# Tuning a helical minibinder against a RelE/ParE family toxin

The starting design was an 81-residue helical minibinder, set against a bacterial toxin of the RelE/ParE family from a type II toxin-antitoxin system.

Target sequence: MMKLRINSIVAEDLKKMKEYIAEDNEEMAVKTIQEIYARIENIQQLPYMGSELAKRVSFRTDYKYVICGNYVVLYKIGKEYVEIYRVVNRHQDITKIF

Starting binder sequence: PSKEEKAAHKRLDEVSNSLIKLLKEGGIDPKYLKEVMDSPEEFPDEAEELKTKHPKIVALFEEMEAIQAELERHWEESLKQ

Co-folded model of the target and the binder:
């Protein structure tokens, strides 16, 4: 099983997501965070199974993604690590993240 | 997300967990499975071996890819709203 690295900006992504959802529903905010972490564990175990970001953008990239509800988890596969780069709302312009 | 999307995510989790277990038990590299099954014309003997000797693994992999495609369609639909 590959080692997992979570980019420090992901902590900020998750904090903003939790605060946004919690304005309407604190229980849903906690559940959404739990689902994101469960998806990240799945990525760590099956890293090659995610979708290729290159199919959705006009620039060359080796980033991959998985969809989790209203959010998209962006990651990259290195030699020893799976690195989670961002967790973003699926309505966000993904090209502006880079 | 819709009721259908929530069911798809739940099924994706179930399929993924079953696939991980069977790949580990069979000593099959997940990268190998994906490379062979995504390009069976390039790896015809390998694809036939997987289908014949590991039919549950192949079925789970195909279901996982179908669910991923379903989630892509939901994402595209959500962008129209």
């Amino acid at each position: 099983m590959m080692k997992l690295r979570i980019n420090s900006i992901v902590a900020e992504d998750l904090k903003k997501m939790k605060e946004y959802i919690a304005e309407d529903n604190e229980e849903m905010a906690v559940k959404t965070i739990q689902e994101i972490y469960a998806r990240i564990e799945n990525i760590q175990q099956l890293p090659y199974m995610g979708s290729e970001l290159a199919k959705r953008v006009s620039f060359r990239t080796d980033y991959k993604y998985v969809i989790c509800g209203n959010y998209v988890v962006l990651y990259k596969i290195g030699k020893e690590y799976v690195e989670i780069y961002r967790v973003v709302n699926r309505h966000q312009d993904i090209t502006k993240i880079f | 997300p819709s009721k259908e999307e929530k069911a798809a995510h739940k099924r994706l989790d179930e399929v993924s967990n079953s696939l991980i277990k069977l790949l580990k038990e069979g000593g099959i590299d997940p990268k190998y499975l994906k490379e062979v099954m995504d390009s069976p014309e390039e790896f015809p003997d390998e694809a036939e071996e997987l289908k014949t000797k590991h039919p549950k693994i192949v079925a789970l992999f195909e279901e996982m890819e179908a669910i991923q495609a379903e989630l892509e369609r939901h994402w595209e639909e959500s962008l129209k709203q």

Three binder helices met the toxin. Helix 1 ran from target R90 and G69 past R39 to L46. Helix 2 rested against target L46, Y48 and M49. Helix 4 reached from target M49 across the strand residues Y65 and I67 to H91, with binder W75 lying among R56, Y65, I67, V72 and R90. Salt bridges tied binder E5 to target R90, binder D13 to target R39, and binder E72 and E76 to target R56.

All structures and outcomes here came from computer prediction, not from an assay. Each round made one mutation in the best binder so far, called the parent, and was judged against it.

## The target's arginines and H91

The first round made E5A in helix 1, and predicted affinity decreased. The glutamate had formed a salt bridge with target R90, whereas alanine kept no steady contact with the toxin. A methyl group has neither the charge nor the reach to engage an arginine, so the missing ion pair was the likely cause.

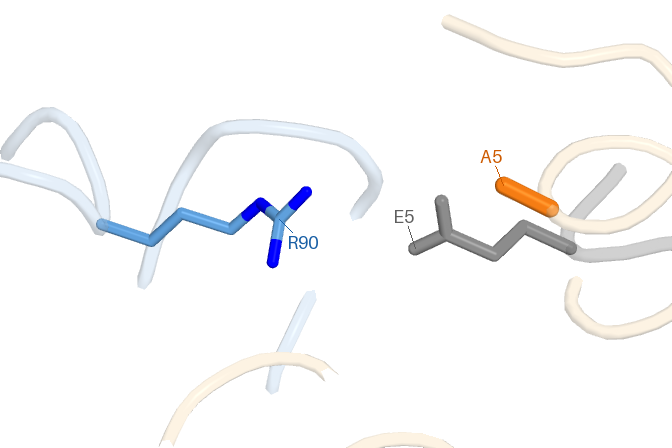
Binder mutation E5A beside target R90, with the old side chain in gray, the new one in orange and target residues in blue. Only one of the repeated predictions is pictured each time, with dashes for its possible hydrogen bonds; the description keeps to bonds found in a majority of the models.

L79Y, near the end of helix 4, brought a large predicted loss. Leucine had lain against target H91, but tyrosine found no lasting partner. Its long, rigid ring may have been unable to settle where the branched aliphatic side chain had fitted.

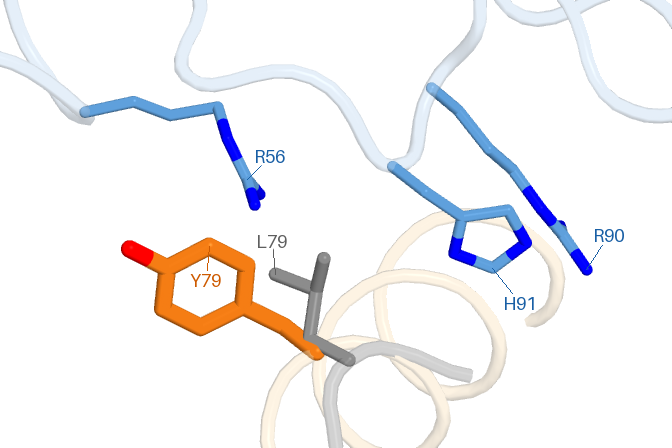
Binder mutation L79Y with target R56, R90 and H91.

With E72D, also in helix 4, predicted affinity stayed about the same. Aspartate kept the salt bridge to target R56 and both the hydrogen bond and the packing with Y65. Being one carbon shorter, it gave up the hydrogen bond to target S51 and the contact with I67, which therefore seemed dispensable. The parent was kept.

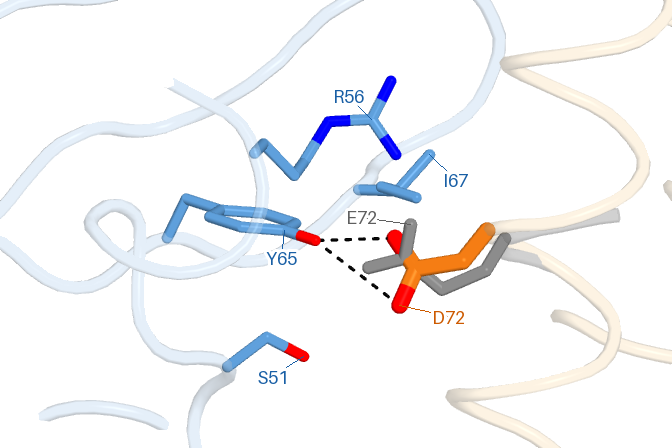
Binder mutation E72D with target S51, R56, Y65 and I67.

The same shortening in helix 1, E5D, was expected to reduce affinity, even though aspartate still formed the salt bridge to target R90. Nearby, binder P1 gained contact with target G69 while binder H9 stopped packing against it. The shorter acid may have needed a small shift of the helix to reach the arginine. Together with the alanine result, this suggested that both length and charge mattered here.

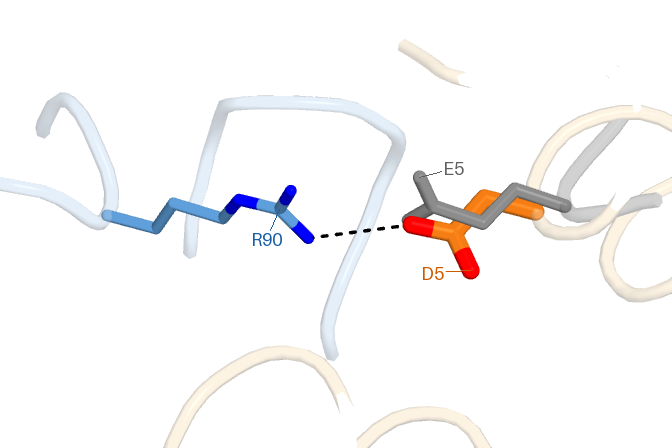
Binder mutation E5D with target R90.

D13E lengthened another acid in helix 1 and made little difference in silico. Aspartate had paired with target R39, while glutamate held no steady contact. Unlike the bridge from binder E5, this one could apparently be lost at little cost, a reminder that salt bridges do not all carry equal weight.

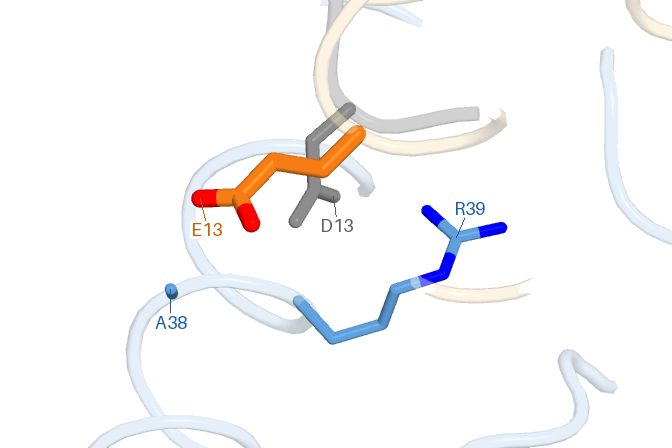
Binder mutation D13E with target A38 and R39.

S78Q, in helix 4, underperformed in silico. Serine had made a hydrogen bond to target R90. Glutamine retained that bond, added another to target H91 and also leaned against the histidine. These extra contacts did not explain the loss, and the starting design remained the parent.

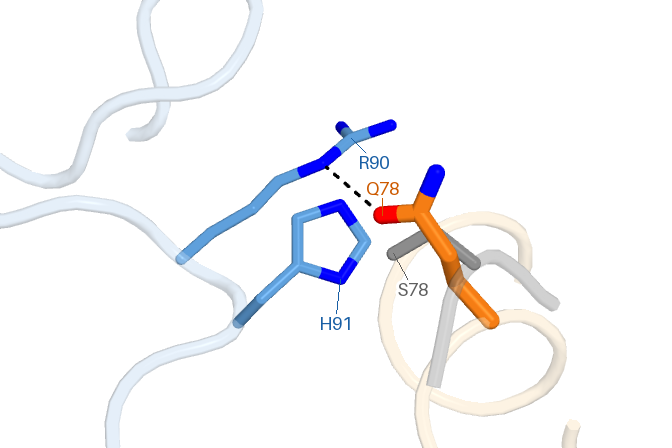
Binder mutation S78Q with target R90 and H91.

## The binder's N-terminus and target G69

P1M, at the binder's first residue, increased predicted affinity. Proline had only grazed target G69 and N70, whereas methionine settled against G69. Glycine has no side chain and leaves its backbone exposed, and a long, flexible methionine could plausibly cover that surface better than a compact proline ring. This design became the parent.

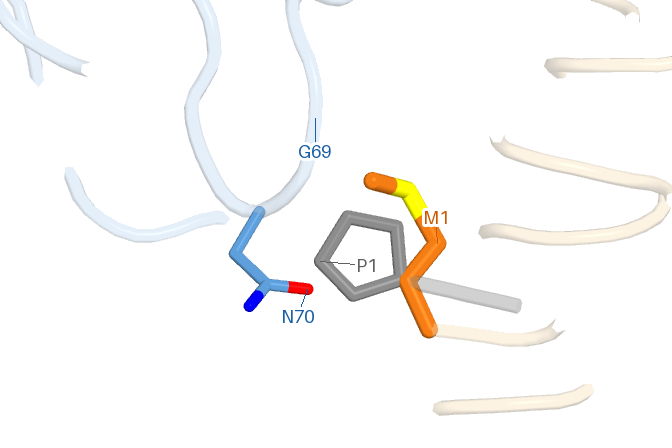
Binder mutation P1M with target G69 and N70.

The next round tried M1L, which was less likely to bind, by the model. Leucine also rested on target G69, so a change of partner could not account for the drop. Hydrophobicity alone was evidently not enough, and the reach of the unbranched methionine may have given a closer fit. M1 stayed.

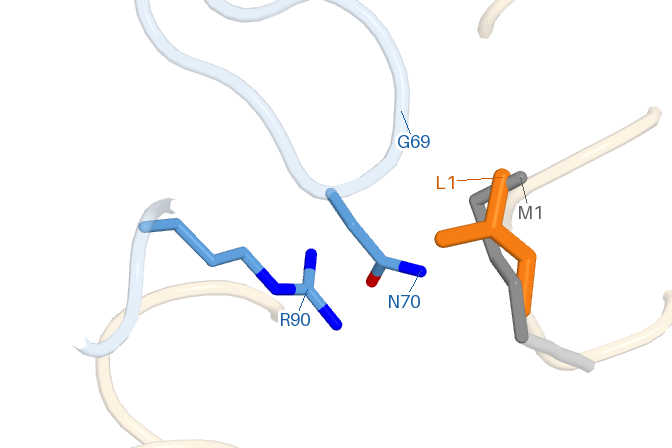
Binder mutation M1L with target G69, N70 and R90.

## Facing target Y65 and M49

E72D was tried again, now in the parent carrying M1, and once more left predicted affinity essentially unchanged. In this background the glutamate already lacked its contacts with target S51 and I67. Both acids bridged to target R56 and engaged Y65 through a hydrogen bond and packing, so either length seemed adequate. The glutamate was retained.

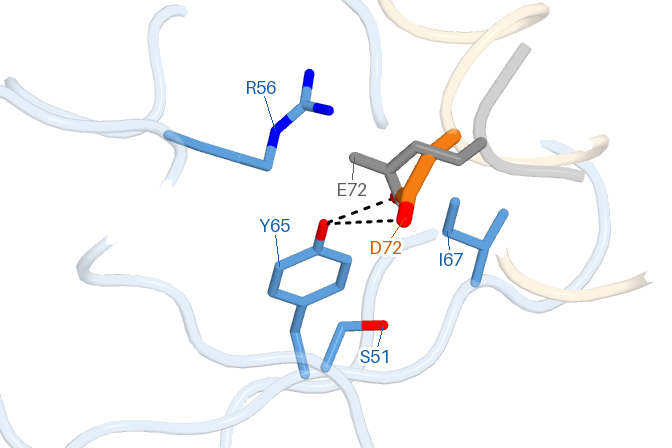
Binder mutation E72D in the M1 parent, with target S51, R56, Y65 and I67.

In helix 2, L33F gave a predicted loss. Leucine and phenylalanine each made only glancing contact with target M49. Elsewhere, binder L19 came against target L46, and binder S78 lost the hydrogen bond it made to target H91 in this parent. The larger ring may have disturbed the binder's own packing, with effects felt some distance away.

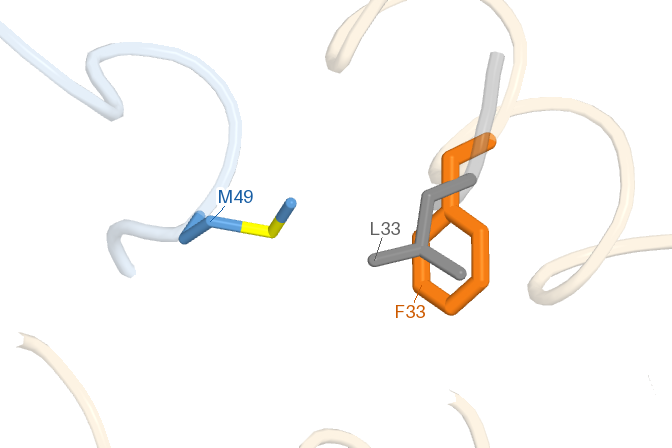
Binder mutation L33F with target M49.

## Helix 1 along R39, and helix 4 from M49 to H91

H9N, in helix 1, outperformed the parent in silico. Histidine had lain across target I67, C68 and G69 and made a hydrogen bond to the G69 backbone. Asparagine gave up the packing but kept that bond, and it added hydrogen bonds to target R39, including one involving backbone.

Further along the helix, binder L12 regained contact with target R39, while binder D13 formed a hydrogen bond to target N42 and binder S16 came to rest against it. A small amide, able to both donate and accept hydrogen bonds, probably let this stretch of helix seat more closely. The design with M1 and N9 became the parent.

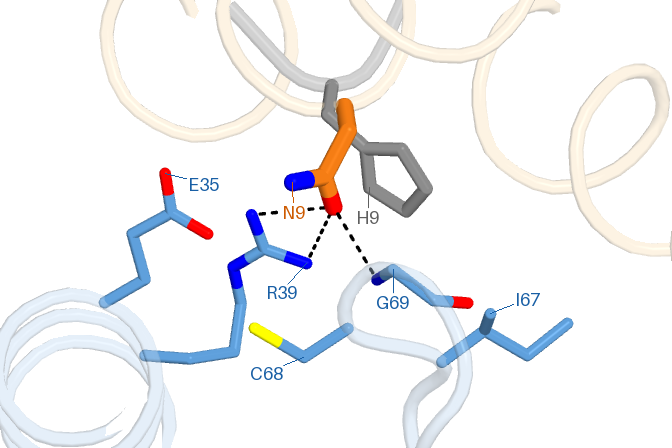
Binder mutation H9N with target E35, R39, I67, C68 and G69.

S78E produced no clear change in predicted affinity. Glutamate preserved the serine's hydrogen bond and packing with target H91 and added a salt bridge to R90. Binder I20 also reached target N42, but binder L79 lost its hold on H91, which may have offset the new ion pair. As with glutamine earlier, a longer side chain made more contacts here without an advantage, and serine stayed.

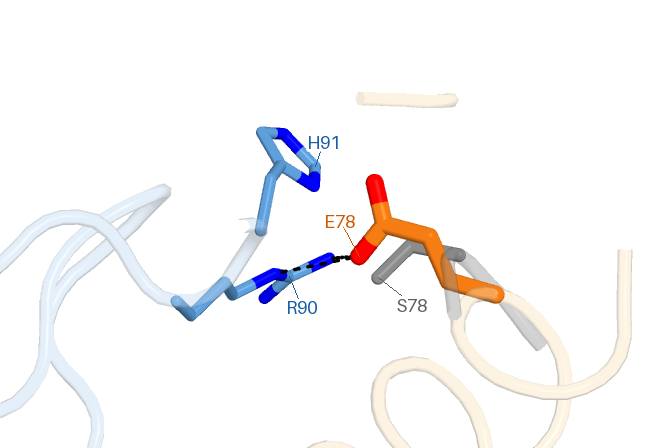
Binder mutation S78E with target R90 and H91.

F61V, in helix 4, also came out about level in silico. Phenylalanine had pressed against target M49, which the smaller valine hardly reached. Meanwhile, binder L19 met target L46 and binder I20 met target N42. Either these contacts compensated or the ring had contributed little, and the mutation was not carried forward.

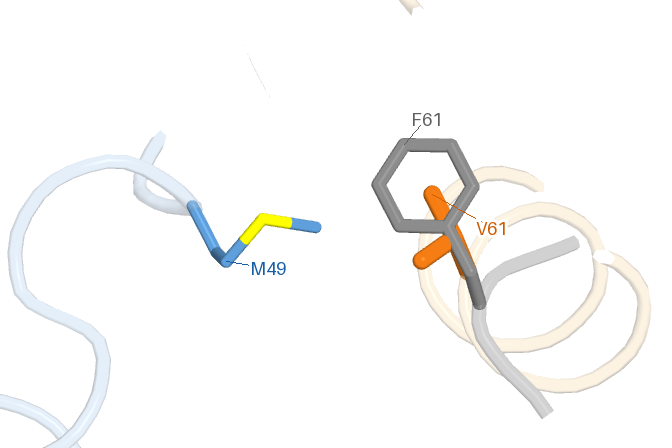
Binder mutation F61V with target M49.

With N9Y, predicted affinity fell sharply. Tyrosine lay against target C68 but made none of the asparagine's hydrogen bonds to R39 and G69. Binder D13 and S16 let go of target N42, and binder L71 let go of target I67, while binder E72 gained a hydrogen bond to target S51. The bulky ring probably kept helix 1 from seating as it had with asparagine.

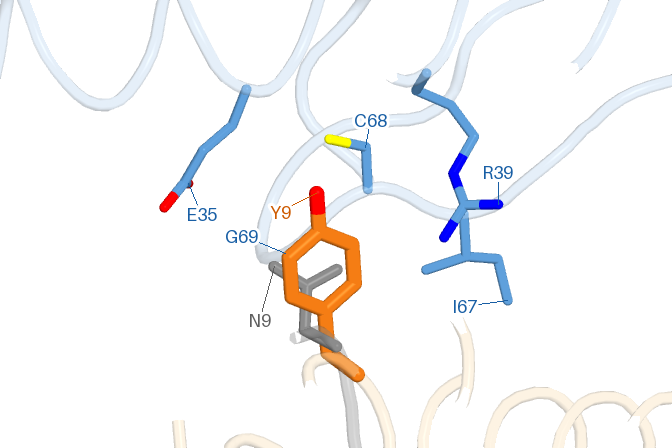
Binder mutation N9Y with target E35, R39, I67, C68 and G69.

Q68Y, in helix 4, was neutral by the model. Glutamine had made a hydrogen bond to the backbone of target M49, and tyrosine replaced it with packing against the same residue. Aromatic rings often sit well beside methionine, so the trade of a polar contact for a nonpolar one may have been even. The parent was unchanged.

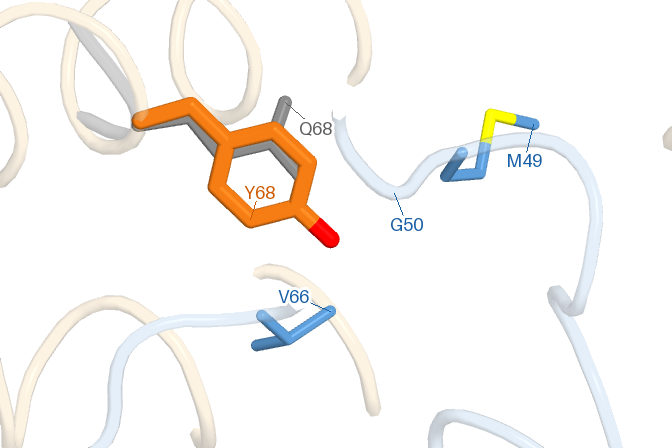
Binder mutation Q68Y with target M49, G50 and V66.

N9Q was expected to reduce affinity. Glutamine carried the same amide one carbon further out, where it bonded to the backbones of target I67 and G69 and touched C68, but no longer bonded to R39. As with tyrosine, binder D13 and S16 left target N42 and binder E72 gained a bond to target S51. Binder S78 also stopped packing against target H91. The site appeared to favor the short reach of asparagine as well as its amide.

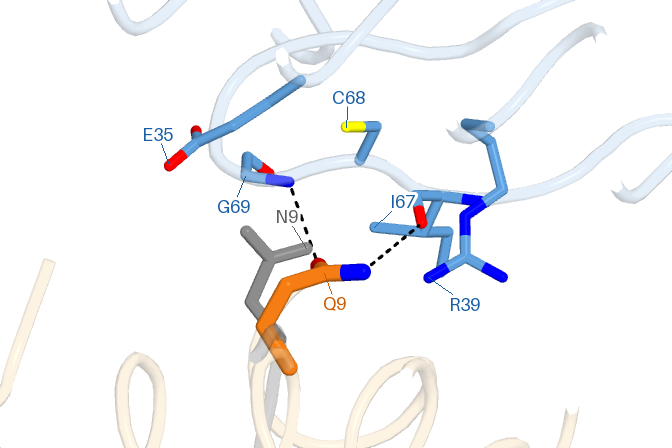
Binder mutation N9Q with target E35, R39, I67, C68 and G69.

S16T, in helix 1, left predicted affinity about where it was. Threonine sat against target N42 as serine had. Binder L19 gained contact with target L46, and binder D13 lost its hydrogen bond to target N42. There seemed to be room for the extra methyl group but no net reward, so serine was kept.

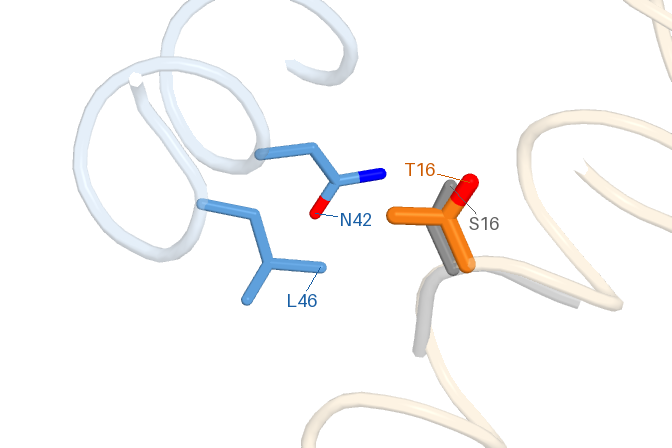
Binder mutation S16T with target N42 and L46.

L79H made the binder less likely to bind, by the model. Histidine exchanged the leucine's packing against target H91 for hydrogen bonds to the backbones of target R90 and Q92. Binder W75 reached target I94, but binder S78 lost both its bond and its packing with H91. Like tyrosine, this ring failed to keep the contact with H91, which the new bonds apparently could not replace.

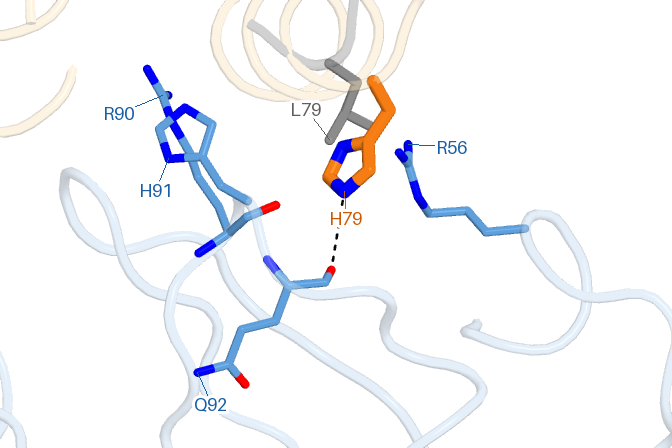
Binder mutation L79H with target R56, R90, H91 and Q92.

## The resulting interface

The best design carried two mutations, P1M and H9N. Its predicted affinity was far higher than that of the starting design, and its interface was modelled with confidence.

Final binder sequence: MSKEEKAANKRLDEVSNSLIKLLKEGGIDPKYLKEVMDSPEEFPDEAEELKTKHPKIVALFEEMEAIQAELERHWEESLKQ

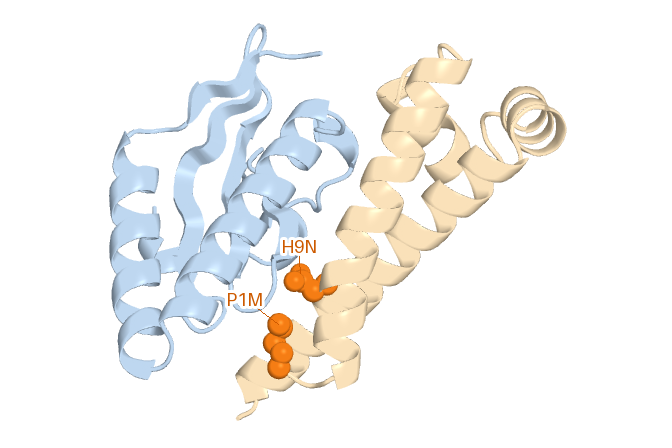
The whole final complex, with the target in pale blue, the binder in pale orange and the changed side chains, M1 and N9, as orange spheres.

## What the predictions favored against this toxin

The gains came from the binder's N-terminus and helix 1, around target G69 and R39. The predictions favored methionine at binder position 1, over proline or leucine, and asparagine at position 9, where a short amide linked R39 to the G69 backbone. Glutamate at position 5, paired with target R90, did better than alanine or aspartate. In helix 4, they favored leucine at position 79 against target H91, with serine sufficient beside it at 78, and accepted either acid at position 72 facing target R56 and Y65.

Binder W75 remained surrounded by target residues, and binder I20, P30, K31, K34 and M64 covered the patch from target Q45 to M49. None was mutated, so their importance rested on modelled contacts alone. Binder positions 13, 16, 61 and 68 each tolerated the one substitution tried.

The predictions argued against longer or bulkier side chains at binder position 9, tyrosine or histidine at 79, phenylalanine at 33 and glutamine at 78. Added contacts alone were a poor guide: the favored side chains were generally those that fitted their site while leaving their neighbors' contacts in place.